User: How can a nanobody cover a greasy patch while also satisfying the charged side chains around it? That is the problem at this site on ParE, a plasmid stabilization system protein from Hyphomicrobiales.

Target: MRVVFTAAALDDLDRILDHIAENFPTVAEPFRTRLTAVLARIGEWPQSAQHVADDPGVRLAPLIRYPYNVFYRVTADAVEILHIHHVARE

Starting nanobody: QVQLVESGGGLVQPGGSLRLSCAASRSLSDFVEVGWYRQAPGKERESVASHNRFVPTYYADSVKGRFTISRDNAKNTVYLQMNSLKPEDTAVYYCTTQDRKTGAFSWGQGTQVTVSS

This is the structural model for those sequences.
């Protein structure tokens, strides 16, 4: 399935990538590689992640090696990335 | 705003090749995604190929192995190389971009591709 970003998710990514570049520059490439792998898996298996408890239309996929969660929904023709949040922000 | 100008469409025989071009009025680095959609008569518009900064290059199953998206950042141009063309590839092809900052999608006017004997 095609993976698309909302404006909010793009803003989240800009903040995260700026933070990493500024504070952990050697992590930038491995982080991007992991993010790409997680997003590719979401596109291939959009129904595999658990629903968010209070919003059953929204699914959560953790990055695992990094402290971030990807929030997404499945539409008729795409997977829509809604937010990417640090796990402590919940 | 961005202006997108498609070219390279036309009439081709089955098994032939075409290369579509899309010239953007801004640097391609301004976009999180560049891509191609198509709409055949009587069908819904579908994504054909897309290049995104954060996800693997996407191809529709119907075009995998035959179509290739590429870009030339110096010329602000996106390409779609279409090989082994079939009558079912007949459609209007649209160049699309998504702005990295705003998330806004922009579309070209489209270029007609017709594959027939």
């Amino acid at each position: 399935m095609r993976v698309v970003f909302t404006a909010a998710a793009l803003d989240d990514l800009d903040r995260i990538l700026d933070h990493i570049a500024e504070n952990f520059p050697t992590v930038a490439e491995p982080f991007r590689t992991r993010l790409t792998a997680v997003l590719a898996r979401i596109g291939e298996w959009p129904q595999s992640a658990q629903h968010v408890a209070d919003d059953p239309g929204v699914r959560l996929a953790p990055l695992i090696r990094y402290p971030y969660n990807v929030f997404y929904r499945v539409t008729a023709d795409a997977v829509e990335i809604l937010h990417i949040h640090h796990v402590a922000r919940e | 705003q961005v202006q997108l100008v498609e070219s390279g469409g036309g009439l081709v025989q089955p098994g032939g090749s075409l290369r579509l071009s899309c010239a953007a009025s801004r640097s391609l680095s301004d976009f999180v995604e560049v891509g191609w959609y198509r709409q055949a008569p009587g069908k819904e518009r579908e994504s054909v190929a897309s290049h995104n900064r954060f996800v693997p290059t996407y191809y529709a199953d119907s075009v995998k192995g035959r179509f290739t998206i590429s870009r030339d950042n110096a010329k602000n141009t996106v390409y779609l190389q279409m090989n082994s063309l079939k009558p079912e590839d007949t459609a209007v092809y649209y160049c699309t971009t998504q702005d990295r900052k705003t998330g806004a999608f922009s579309w070209g006017q489209g270029t007609q591709v017709t594959v027939s004997s």

Model: The nanobody starts with Val32, Phe54 and Val55 on the patch, and with salt bridges to ParE's Arg2 and Asp14. All structures and binding effects here are computed, not measured.

User: What does Phe54→Met + Pro56→Leu + Gln98→Trp + Thr102→Phe do to the nanobody?

Model: Phe54 lies against ParE's Phe5, Leu13, Leu17 and Arg32, and Pro56 against its Ala40. Gln98 hydrogen-bonds to the target's Phe5 backbone, and Thr102 grazes its Ala7. This mutant is predicted to bind far worse. It has no reliable pose, so the cause is unclear.

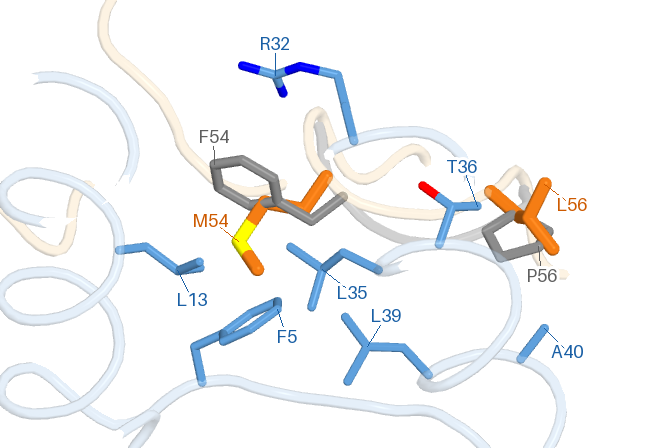
Phe54→Met + Pro56→Leu is overlaid on the earlier pose near target Phe5, Leu13 and Ala40, with old side chains gray, new ones orange and target residues blue. Throughout, dashed lines are the polar contacts of just the one model drawn; some don't hold up in repeat predictions, and the text doesn't count them.

User: And Val32→Leu alone?

Model: Val32 rests on ParE's Leu10. Predicted binding is far worse, with no dependable placement. Leucine's longer, differently branched shape may fit poorly.

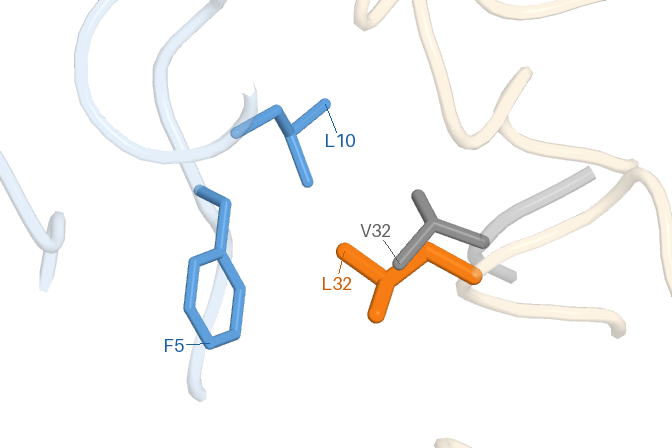
Val32→Leu is shown with target Phe5 and Leu10.

User: What about Thr102→Ser?

Model: Thr102 only brushes ParE's Ala7. The mutant is predicted to bind about as well and is not kept. Serine brushes the same residue, suggesting the methyl group matters little.

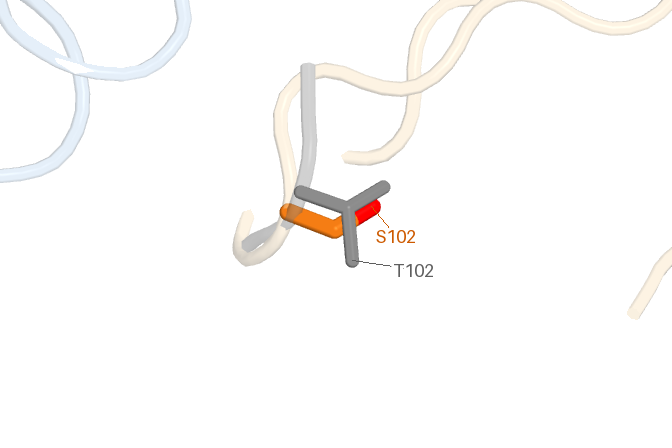
Thr102→Ser appears with no target residue near enough to draw.

User: Glu33→Asp?

Model: Glu33 forms a salt bridge with ParE's Arg2. This mutant is predicted to bind better and becomes the running best. Aspartate keeps the bridge, perhaps with less flexibility to lose on binding.

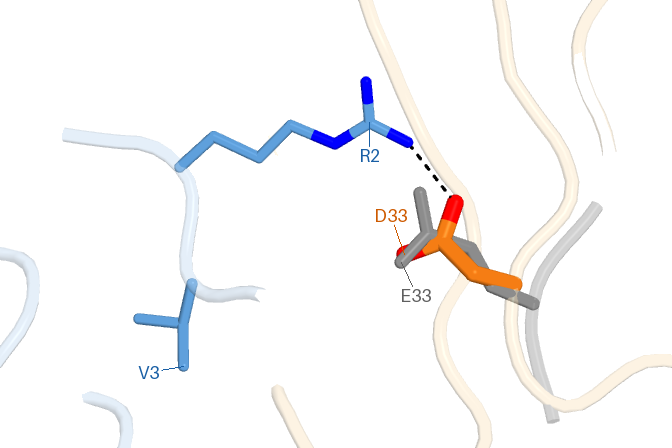
Glu33→Asp is shown with target Arg2 and Val3.

User: How does Val55→Ile fare?

Model: Val55, in CDR2, touches ParE's Val3 and Leu39. The prediction is worse binding. Isoleucine also reaches the target's Phe5, so the contacts don't explain the loss.

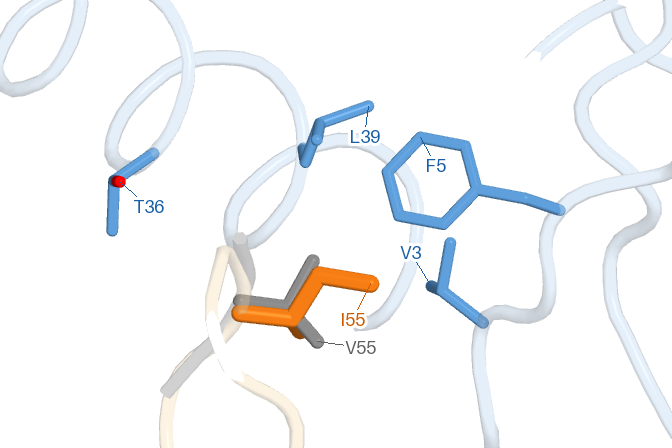
Val55→Ile sits among target Val3, Phe5 and Leu39.

User: Tyr58→His + Thr96→Ser + Arg100→Tyr + Gly103→Val?

Model: Tyr58 covers ParE's Met1 and Arg2, and Arg100 pairs with its Asp14. Thr96 skims the target's Arg2, and Gly103 its Ala7 and Leu10. The combination is predicted to bind far worse, leaving no trustworthy pose to interpret.

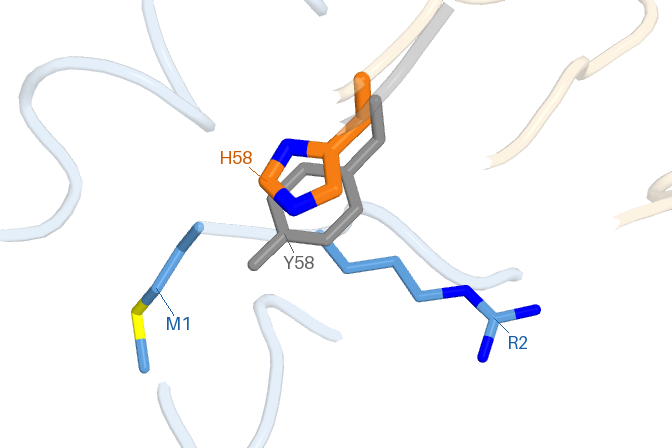
Tyr58→His is shown with target Met1 and Arg2.

User: Val55→Gln + Tyr58→Val + Gln98→Trp + Arg100→Leu?

Model: In order, the old residues meet ParE at Val3 and Leu39, at Met1 and Arg2, at the Phe5 backbone, and at Asp14. Far worse binding is predicted, with placement uncertain. Polar glutamine on a greasy surface is one possible cause.

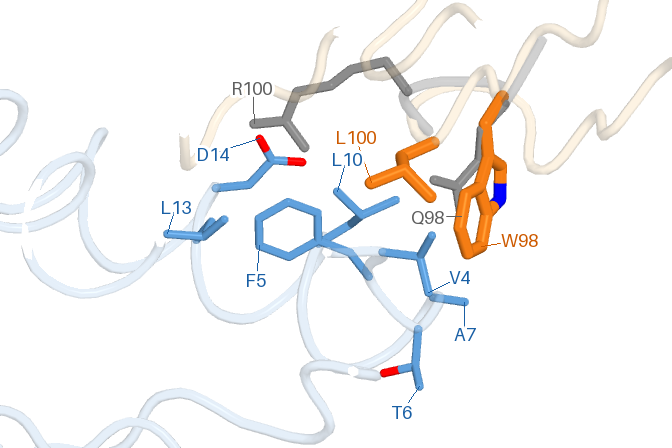
Gln98→Trp + Arg100→Leu is overlaid on the earlier pose near target Phe5, Leu10 and Asp14.

User: Val32→Ile + Arg53→Leu + Tyr58→Phe + Arg100→Leu?

Model: Arg53 makes a backbone hydrogen bond with ParE's like-charged Arg32. Val32 meets the target's Leu10, Tyr58 its Met1 and Arg2, and Arg100 its Asp14. This mutant is predicted to bind far worse. Ile32 adds ParE's Phe5 while Phe54 trades that contact for Leu35, which may signal disturbed packing. Phe58 keeps its partners, Leu53 loses steady contact, and Leu100 merely grazes the target's Leu10.

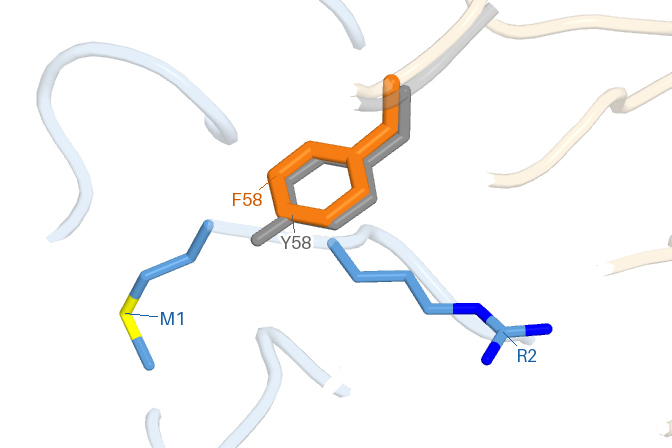
Tyr58→Phe appears beside target Met1 and Arg2.

User: What happens with Arg100→Phe?

Model: Arg100, in CDR3, is salt-bridged to ParE's Asp14. Better binding is predicted, making this the running best. Phe100 settles on the target's Leu10, Lys101 regains its bridge to Asp14, and Val32 and Val55 both reach ParE's Phe5. The ring probably extends the hydrophobic contact while the neighboring lysine handles the charge.

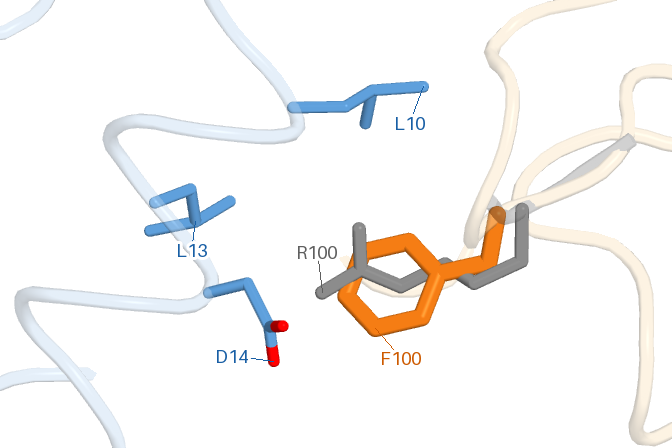
Arg100→Phe is shown with target Leu10, Leu13 and Asp14.

User: Ser50→Tyr + Phe54→Tyr + Thr96→Tyr + Thr102→Ile?

Model: Ser50 and Thr96 lightly touch ParE's Arg2, Thr102 skims its Ala7, and Phe54 occupies the greasy patch. The mutant is predicted to bind far worse and has no convincing pose. Two tyrosines might crowd the target's Arg2.

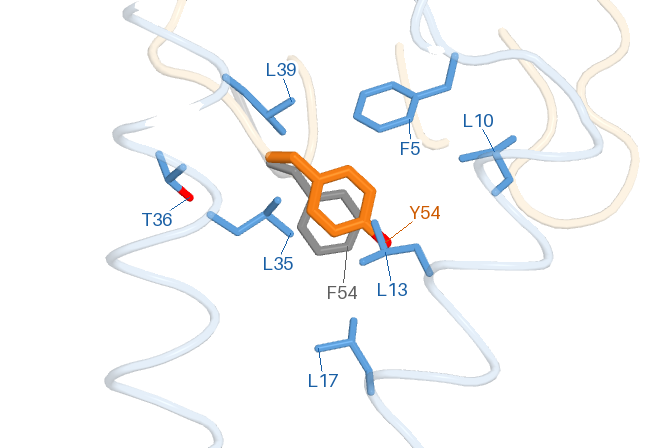
Phe54→Tyr sits among target Phe5, Leu13 and Leu17.

User: And Phe54→Val?

Model: Phe54 contacts ParE's Phe5, Leu13, Leu17 and Arg32, with a backbone hydrogen bond to its Thr36. With valine, predicted binding is far worse. That bond survives and the target's Leu35 is gained, but its Leu17 and Arg32 are lost, and Val32 leaves its Phe5. Valine seems too small for the space.

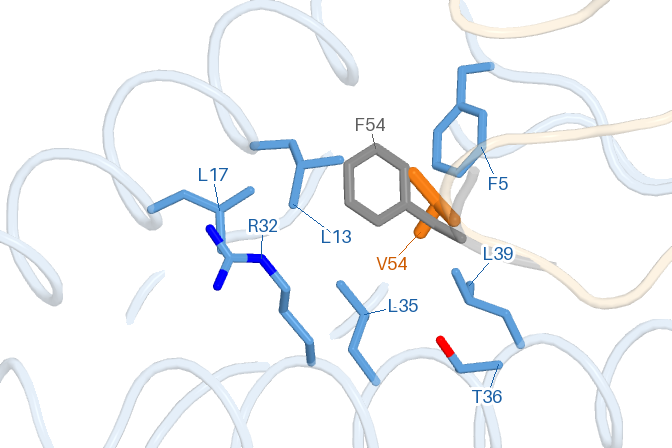
Phe54→Val is shown with target Phe5, Leu13, Leu17 and Arg32.

User: Arg53→Leu by itself?

Model: Arg53 now only grazes ParE's Arg32. Predicted binding is essentially unchanged, so the running best stays. Leucine makes equally faint contact, suggesting the like charges cost little.

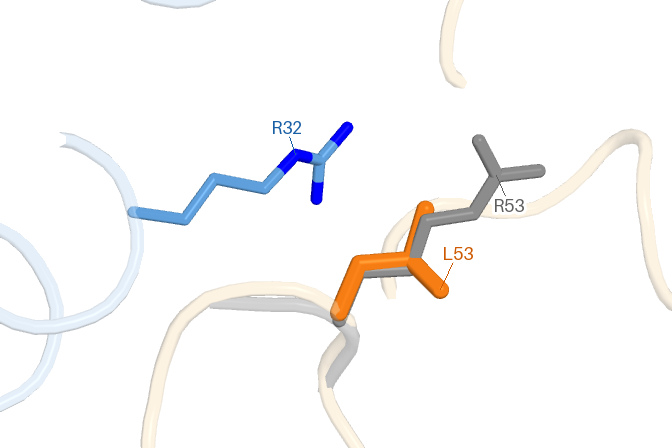
Arg53→Leu appears beside target Arg32.

User: Arg53→Leu + Phe54→Tyr + Val55→Ala + Thr102→Ser?

Model: Arg53 and Thr102 skim ParE's Arg32 and Ala7, Phe54 fills the patch, and Val55 meets its Val3, Phe5 and Leu39. The mutant is predicted to bind about equally and is not kept. Tyr54 adds the target's Leu35 and Leu53 a backbone hydrogen bond with its Arg32, while Ala55 retains only Val3 and Ser102 stays peripheral. Gains may offset losses.

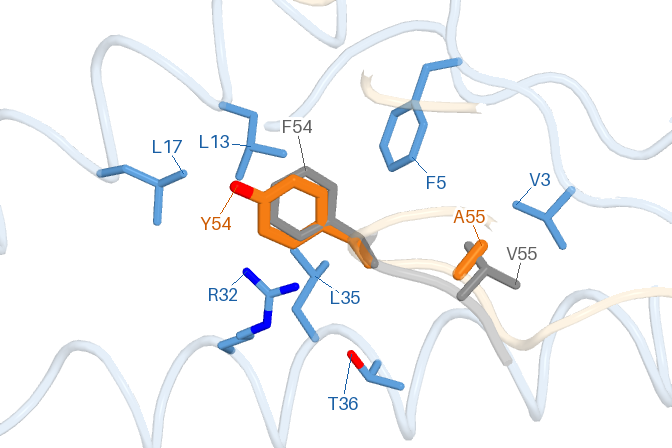
Phe54→Tyr + Val55→Ala is shown with target Val3, Phe5 and Leu35.

User: What about Tyr58→Trp?

Model: Tyr58 lies over ParE's Met1 and Arg2. Binding is predicted to be similar, and tyrosine stays. Tryptophan covers the same pair while Ser50 closes on that arginine, so either ring appears adequate.

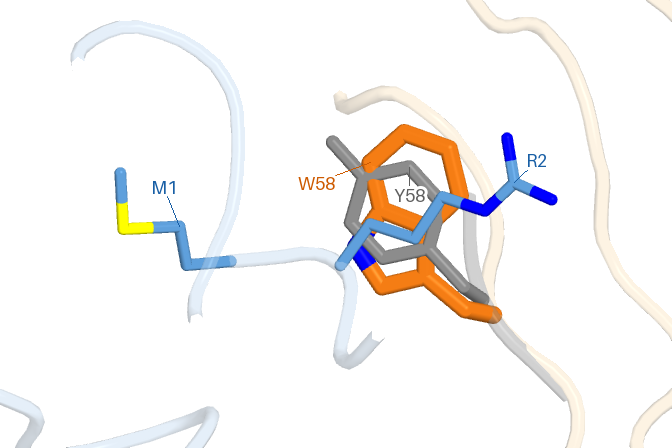
Tyr58→Trp appears beside target Met1 and Arg2.

User: Asp33→Glu + Ser50→Thr + Val55→Asp + Phe100→Leu?

Model: Asp33 pairs with ParE's Arg2, which Ser50 brushes. Val55 meets the target's Val3, Phe5 and Leu39, and Phe100 its Leu10. The prediction is far worse binding, without a credible pose. Burying aspartate at 55 is a plausible cause, as is undoing both earlier gains.

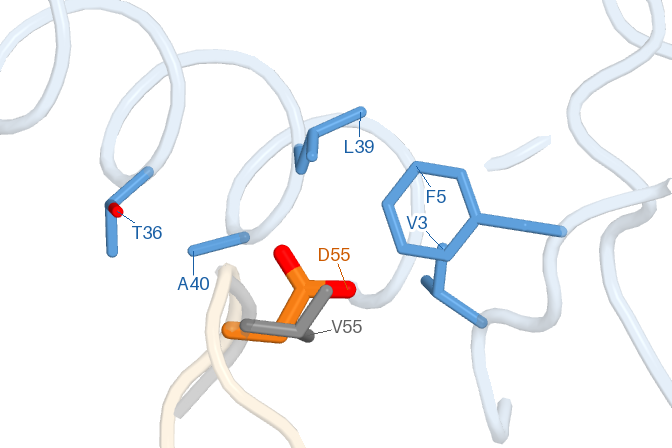
Val55→Asp is overlaid on the earlier pose near target Val3, Phe5 and Leu39.

User: Ser50→Ala + Arg53→Leu + Val55→Ile + Phe105→Trp?

Model: Ser50 and Arg53 graze ParE's Arg2 and Arg32, Val55 touches its Val3, Phe5 and Leu39, and Phe105 has no stable partner. This mutant is predicted to bind better and becomes the running best. Trp105 reaches the target's Val4 and Gln98 its Leu10, although Glu44 nears its like-charged Asp77. Ile55 keeps valine's partners, while Ala50 and Leu53 touch little or nothing. The added packing may help, but no single substitution can be credited.

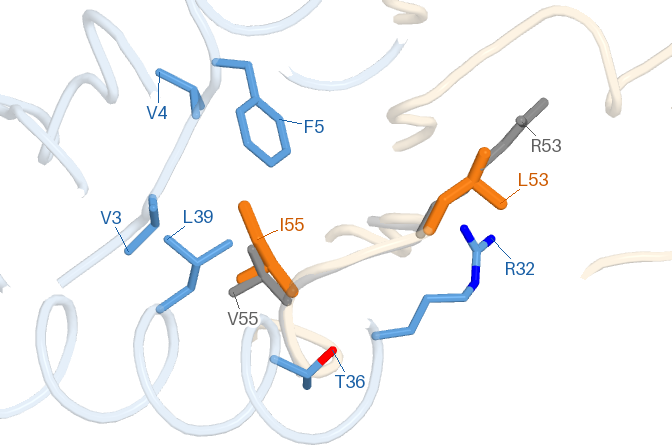
Val55→Ile + Arg53→Leu is shown with target Val3, Phe5, Arg32 and Leu39.

User: And Ile55→Met?

Model: Ile55 sits against ParE's Val3, Phe5 and Leu39. The methionine mutant is predicted to bind worse. It loses the target's Phe5, while Pro56 leaves its Thr36 and Tyr58 its Met1. A flexible, unbranched chain may seat CDR2 less snugly.

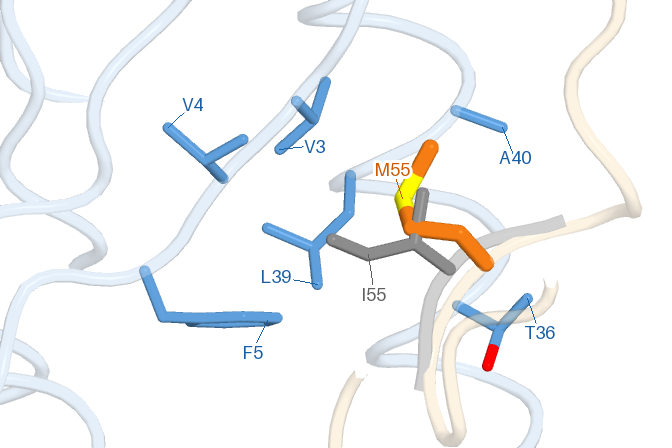
Ile55→Met sits among target Val3, Phe5, Thr36 and Leu39.

User: Which design is best overall?

Model: It carries Glu33→Asp + Ser50→Ala + Arg53→Leu + Val55→Ile + Arg100→Phe + Phe105→Trp. It is predicted to bind far better than the start, with a confidently modelled interface.

Final nanobody: QVQLVESGGGLVQPGGSLRLSCAASRSLSDFVDVGWYRQAPGKERESVAAHNLFIPTYYADSVKGRFTISRDNAKNTVYLQMNSLKPEDTAVYYCTTQDFKTGAWSWGQGTQVTVSS

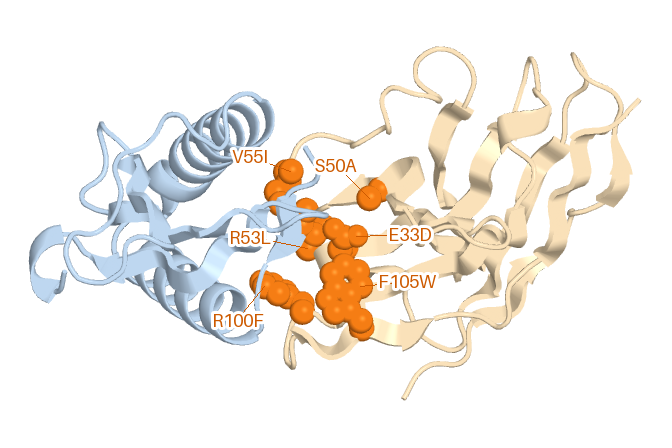
The final complex shows ParE in pale blue and the nanobody in pale orange, with substituted side chains as orange spheres.

User: So what does this target want from a binder?

Model: The predictions favor an aromatic ring at nanobody position 54, against ParE's Phe5, Leu13 and Leu17. Beside it they favor valine at 32 and a beta-branched hydrophobic residue at 55, where isoleucine loses alone but belongs to the best combination. Phenylalanine at 100 covers the target's Leu10, and tryptophan at 105 may help at its Val4.

For polar contacts, they favor Asp33 on ParE's Arg2, supported by hydrogen bonds from framework Tyr37 and Ser47 and by a ring at 58. The best design also keeps Lys101 on the target's Asp14 and Gln98 on its Phe5 backbone.

They disfavor shrinking position 54 to valine, leucine at 32 and methionine at 55. Polar residues at 55 and bulky ones at 50 and 96 also look risky, though that evidence comes only from combined substitutions.